User: The target is a nucleotidyltransferase domain-containing protein from Sphingobacteriaceae: MNEQNDQRYVDIIKSIVLKQVPLDSYTVFLFGSRAVGNAHPMSDIDIGFMGTAALPVGVKARIEEEIDESVVPFHVDLVDFYQVTEAFKEEALKKTVIWNLPKSLLQNG

The starting design is a nanobody: QVQLVESGGGLVQVGGSLRLSCVVSGSISVKYPQGWYRQAPGKRREMVADIGKDGRTNYAGSVKGRFTISRDNAKKTSYLQMNNVKPEDTGVYYCRLDIGIWYWGQGTQVTVSS

The predicted pose of the binder on its target:
Amino acid sequence: MNEQNDQRYVDIIKSIVLKQVPLDSYTVFLFGSRAVGNAHPMSDIDIGFMGTAALPVGVKARIEEEIDESVVPFHVDLVDFYQVTEAFKEEALKKTVIWNLPKSLLQNG
Amino acid sequence: QVQLVESGGGLVQVGGSLRLSCVVSGSISVKYPQGWYRQAPGKRREMVADIGKDGRTNYAGSVKGRFTISRDNAKKTSYLQMNNVKPEDTGVYYCRLDIGIWYWGQGTQVTVSS
């Protein structure tokens, strides 16, 4: 796989995810090997969601279904950070690539 | 576009003092927790000190009584005052802003020499 094809797939996934998620309420971000920059071809894509409540019912399933119907050839792991352990957060949040920040987190200074 | 920029690192003699600064730029609130972390070569990044939304501070046991974290929200700056430094304080120091996800600076090197 060349780098251009990988980025095309990442862009497809990003478009699918951001269409389905309540963007006013959730930070959406890439984490794991692809955020760190040590991914190999066919590495999982790890996508995190962070809000003050769990993702609304059905959002995760709709994202998974739309990705399954797409040309994306690798596994996409969707993680709702509402109920992950602190140990998981400590590792996952060391390096992230942010796809969306709710406005409430911006410009309050 | 949000950036955290550390400064104040460098060479310091054992027993000396150094003050690190971290400026947050961009359209992001600095009312959220901020902290300082460090990483020596071949080791994991470890917490050194943090300061919460309410101003409460926490320190790693290895730096208690020697290091002090503070911040100036008007200047969007946090500080790490390092006193009585030891060789084991050598490493790259990173500041962090925690808004649920974490923003990190690029790091500033601190080297303690005898």

How does it sit on the target?

Model: The prediction does not settle on a placement, so it has no dependable contacts to describe. All structures and outcomes here are computed rather than measured, and real binding may differ. Each mutant is compared with the working design, the best so far, which is initially this sequence. Residues are numbered sequentially along each chain, not by an antibody scheme.

User: Is it true that G100Q/I101L, in the binder's CDR3 loop, would leave binding unaffected?

Model: No, predicted binding drops. The mutant gains a polar side chain at 100 and shifts a hydrophobic branch at 101. Its placement remains uncertain, and neither substitution can be blamed individually.

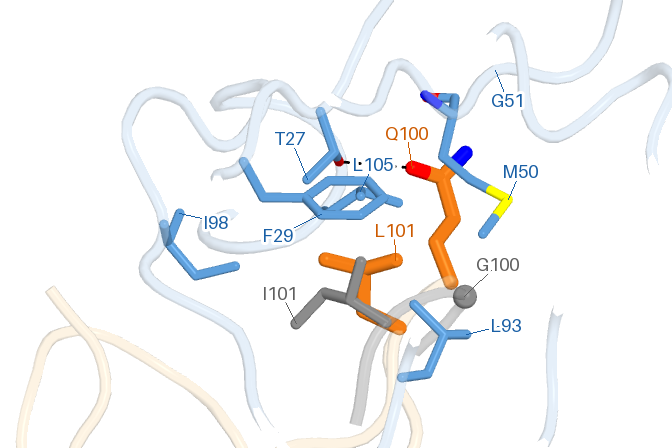
G100Q/I101L with target T27, F29, M50 and L93, showing old side chains in gray, new ones in orange and target residues in blue. Here and below, any dashes link polar atoms that lie close in one sampled model; only those that persist from model to model count as bonds in the text.

User: What does I101R do to affinity?

Model: It is predicted to reduce it. A compact hydrophobic side chain becomes long and positively charged. That could be costly on a nonpolar surface, but there is no reliable pose to support the idea.

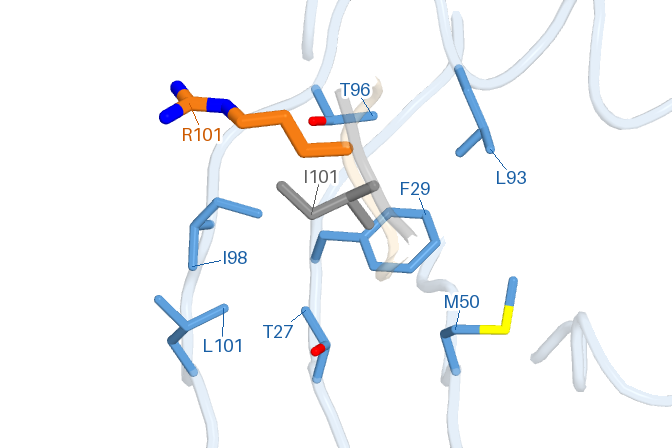
I101R with target T27, F29, M50 and L93.

User: Consider Y103R, also in CDR3. Does it raise, lower or preserve binding?

Model: It lowers modelled binding. The binder trades an aromatic ring for a flexible, charged group, and with neither version clearly docked, contacts cannot explain the loss.

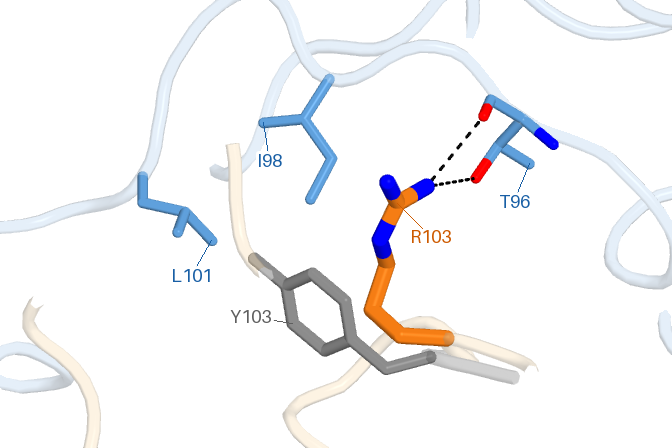
Y103R with target T96, I98 and L101.

User: Would S27Y/Y32F, in CDR1, leave binding unaffected?

Model: No, binding is expected to fall. Binder position 27 gains a bulky ring while 32 loses its hydroxyl. The binding mode stays unresolved, and the two effects cannot be separated here.

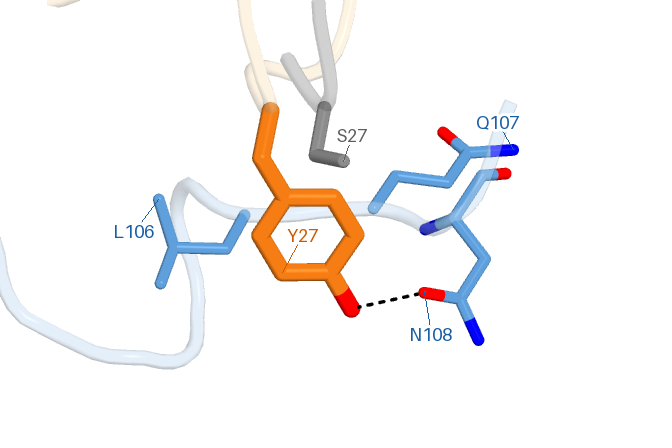
S27Y with target L106, Q107 and N108.

User: What does I101G do to affinity?

Model: It reduces computed affinity. Glycine removes the hydrophobic side chain and makes the backbone more flexible. Either could matter, though no trustworthy interface shows which.

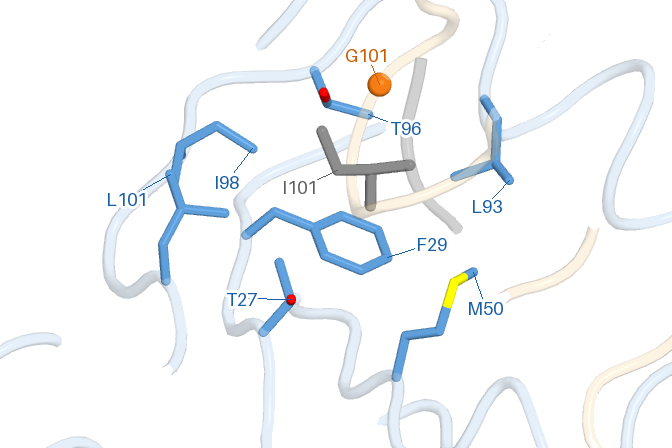
I101G with target T27, F29, M50 and L93.

User: Consider I28V, in CDR1. Does it raise, lower or preserve binding?

Model: It roughly preserves predicted binding. Where the starting isoleucine has no defined partners, the smaller valine just grazes target L105, L106 and Q107. Such light contact may be too little to help, and the substitution is not carried forward.

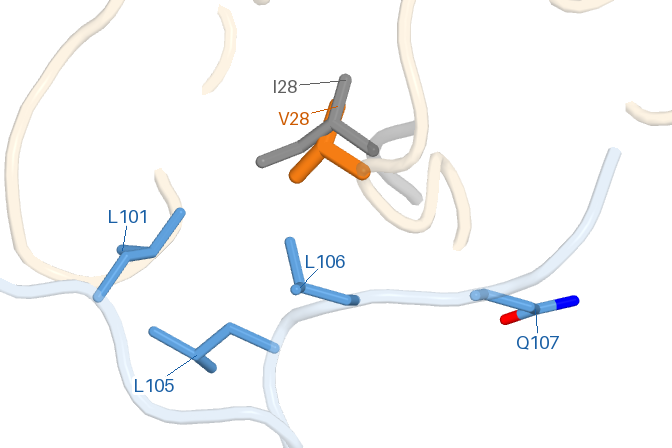
I28V with target L105, L106 and Q107.

User: Is it true that I99L/I101L, in CDR3, would leave binding unaffected?

Model: No, modelled binding drops. Both side chains keep their size and hydrophobicity but branch farther from the backbone. The mutant finds no convincing position on the target, so the cause is unclear.

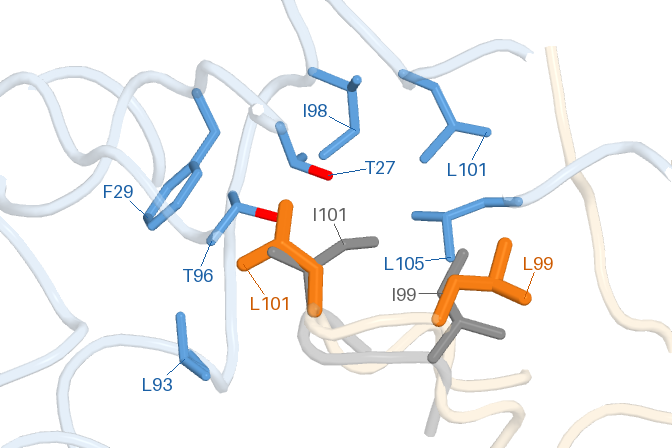
I99L/I101L with target T27, F29, I98 and L101.

User: What does Y32F do to affinity on its own?

Model: It reduces it in the prediction. Removing this CDR1 hydroxyl is therefore unfavorable even without S27Y, although the complex is too uncertain to identify a lost hydrogen bond.

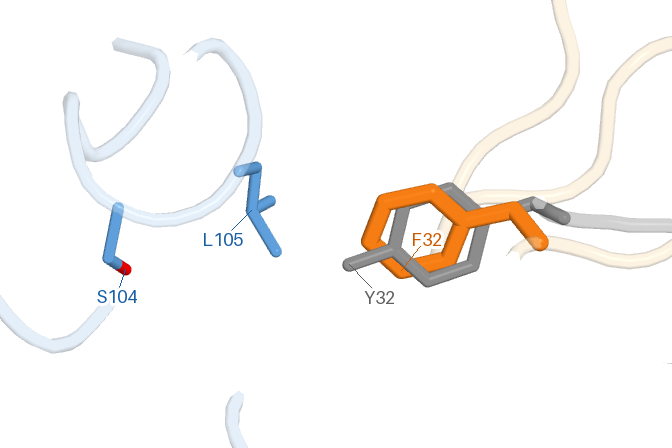
Y32F with target S104 and L105.

User: Consider I99T. Does it raise, lower or preserve binding?

Model: It lowers expected binding. Threonine branches like isoleucine but is smaller and more polar. This binder position may prefer a hydrophobic side chain, an inference with no firm contacts behind it.

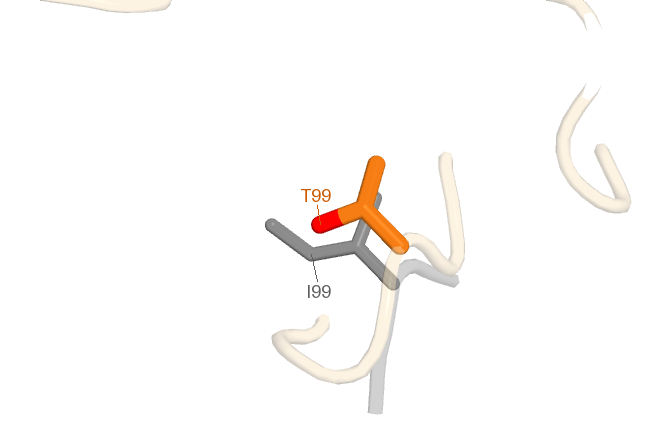
I99T with the old binder laid onto the new pose and no target residue close enough to draw.

User: Would S29L/I101L leave binding unaffected?

Model: No, computed binding falls. A small polar CDR1 residue becomes larger and hydrophobic alongside the CDR3 change, and no settled pose emerges to explain the result. The starting sequence remains the working design.

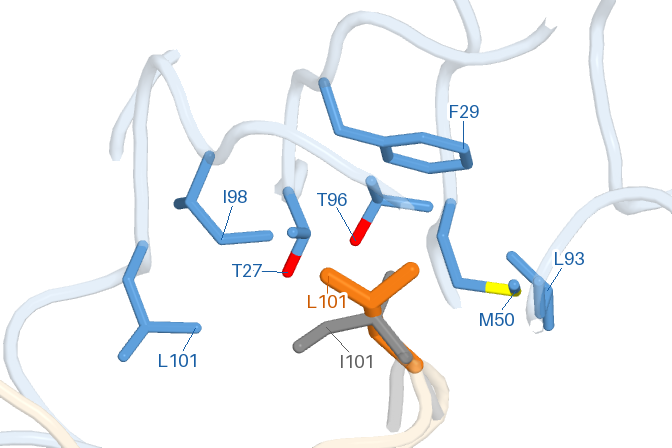
I101L with target T27, F29, M50 and L93.

User: What does I99L alone do to affinity?

Model: It raises predicted affinity. The nanobody now takes a defined position, with its L99 resting against target L101. Moving the branch outward may help these hydrophobic side chains meet. Since I99L/I101L fares worse than the start, leucine at binder position 101 appears harmful in that pairing. I99L enters the working design.

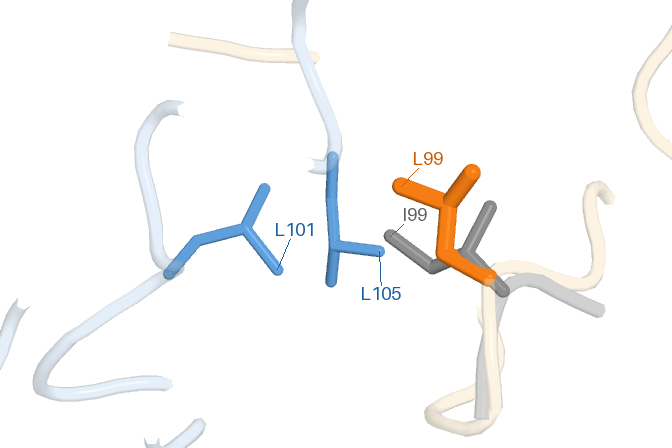
I99L with target L101 and L105.

User: Consider adding G100Q. Does it raise, lower or preserve binding?

Model: It raises modelled binding. The glycine only brushes target M50 and L93. Glutamine hydrogen-bonds to the backbone and side chain of target T27 and lies against M50 and L105, so its amide plausibly anchors the loop at a polar spot among hydrophobic residues.

Elsewhere, binder L99 gains contact with target L105, and binder W102 with target E86. Binder I101 leaves target T96 and I98 and meets M50, while a like-charge encounter between binder R44 and target K94 disappears. The working design is now I99L/G100Q.

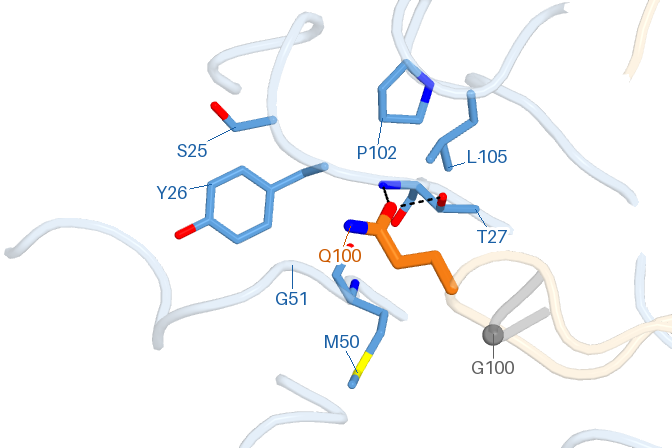
G100Q with target S25, T27, M50 and L105.

User: Is it true that Y32L would leave binding unaffected?

Model: No, predicted binding rises greatly. The tyrosine rests against target L105, whereas leucine hardly reaches it, so direct packing does not explain the gain. However, binder S29 now forms a backbone-to-backbone hydrogen bond with target L105, and binder L99 gains a backbone hydrogen bond to target T27. The smaller side chain may let both loops settle into better bonding positions.

Binder Q100 also exchanges packing against target M50 and L105 for P102, and binder W102 loses target E86. Y32L joins the working design.

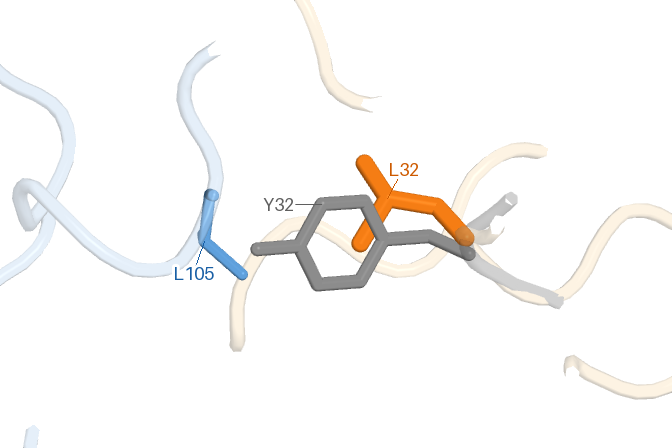
Y32L with target L105, the old binder laid onto the new pose.

User: What does I101W do to affinity?

Model: It sharply reduces computed affinity. In the working design, binder I101 nestles among target T27, F29, M50 and L93, a largely hydrophobic patch. With tryptophan, the nanobody no longer has a reliable placement, which suggests that the double ring is too bulky to fit. Isoleucine stays.

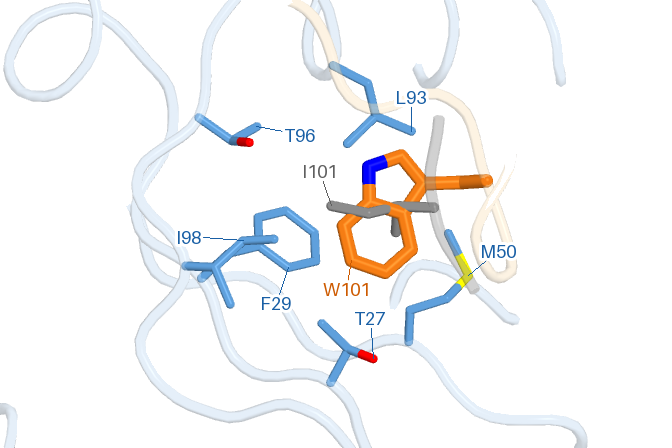
I101W with target T27, F29, M50 and L93.

User: Consider L99F. Does it raise, lower or preserve binding?

Model: It lowers expected binding by a large margin. Binder L99 contacts target L101 and makes a backbone hydrogen bond to target T27, but with phenylalanine the whole pose becomes uncertain. The ring is hydrophobic too, so its size or rigidity is the likelier problem. Leucine is retained.

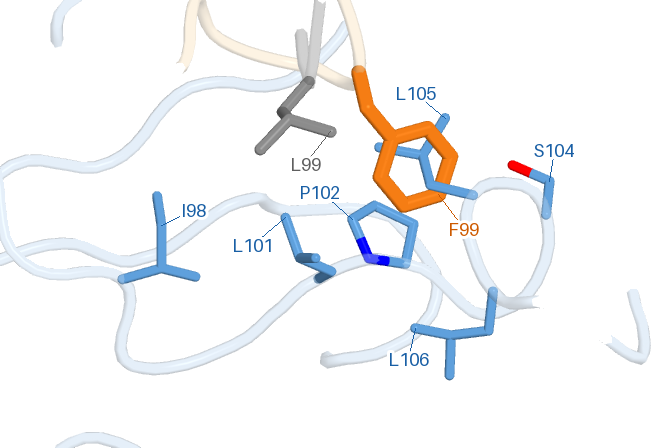
L99F laid onto the earlier design's pose, with target I98, L101 and L105.

User: Would S27N/T57I, in CDR1 and CDR2, leave binding unaffected?

Model: No, modelled binding rises. Binder S27 already pairs backbone to backbone with target Q107. Asparagine keeps that hydrogen bond and also bonds to the Q107 backbone through its side chain, while binder L32 now packs against target L105. Binder position 57 makes no consistent target contact before or after. S27N is thus the more plausible contributor, but no mutant isolates it. Both substitutions are carried forward.

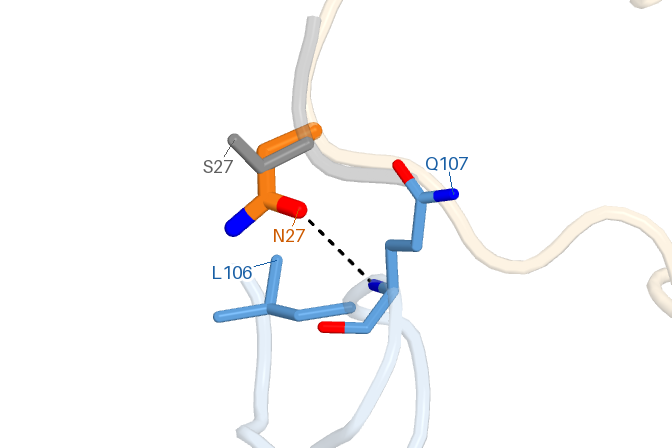
S27N with target L106 and Q107.

User: What does L99Y do to affinity?

Model: It greatly reduces predicted affinity. Binder L99 now lies against target I98 and L101 and keeps its backbone bond to T27. Tyrosine leaves the nanobody without a clear binding mode, as phenylalanine does, suggesting that an aromatic ring fits poorly with or without a hydroxyl. The working design is unchanged.

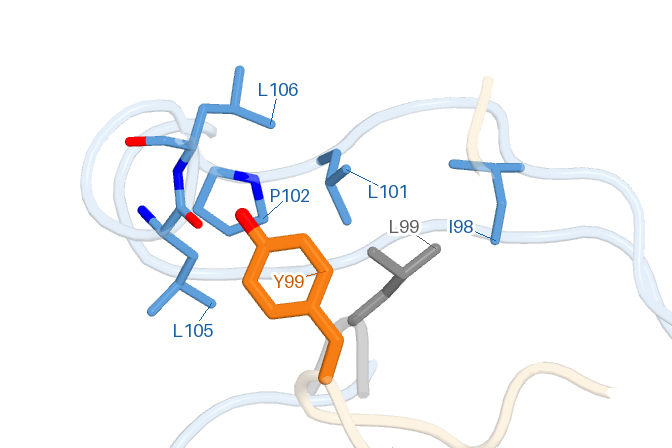
L99Y with target I98, L101 and L105.

User: Consider the reversion L99I. Does it raise, lower or preserve binding?

Model: It essentially preserves computed binding. Isoleucine keeps the backbone bond to target T27 and the packing against I98 and L101. Binder I28 gains contact with target L105, binder Q100 trades target P102 for M50, and binder N27 loses its backbone pairing with target Q107. Leucine's earlier advantage seems to depend on context, perhaps fading once other contacts hold the loops in place. The working design keeps L99.

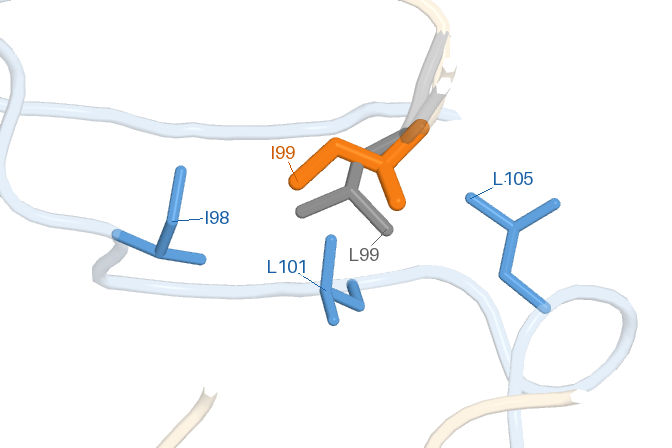
L99I with target I98, L101 and L105.

User: Which design comes out best overall?

Model: S27N/Y32L/T57I/I99L/G100Q has a confidently modelled interface and is predicted to bind far better than the start. Its sequence is: QVQLVESGGGLVQVGGSLRLSCVVSGNISVKLPQGWYRQAPGKRREMVADIGKDGRINYAGSVKGRFTISRDNAKKTSYLQMNNVKPEDTGVYYCRLDLQIWYWGQGTQVTVSS

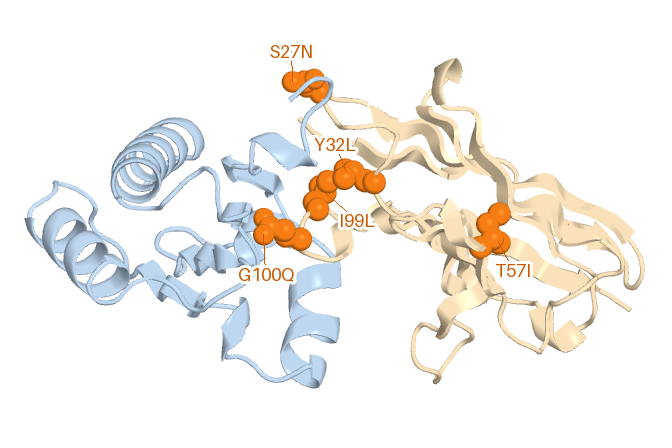
The final complex, with the target in pale blue, the binder in pale orange and side chains that differ from the start as orange spheres.

User: What does this target want from a binder?

Model: The predictions favor medium-sized aliphatic side chains on its hydrophobic surface, supported by hydrogen bonds to its backbone. In the binder's CDR3, that means leucine or isoleucine at 99 against target I98 and L101, and isoleucine at 101 against target T27, F29, M50 and L93. Between them, binder Q100 supplies an amide that bonds to target S25 and T27, while nearby binder Y103 covers target I98.

In CDR1, they favor leucine over tyrosine at 32, beside target L105, with binder N27 and S29 bonding to the backbone of target Q107 and L105, respectively. The framework also takes part, though no mutant tests it: binder R44 forms a salt bridge with target E90, binder R45 and W104 lean on target K94, and binder K76 hydrogen-bonds to target Q107.

The predictions argue most strongly against phenylalanine or tyrosine at binder position 99 and tryptophan at 101. In the starting background, they also disfavor threonine at 99, arginine at 103, phenylalanine at 32, and arginine, glycine or apparently even leucine at 101. Shape seems to matter here as well as hydrophobicity.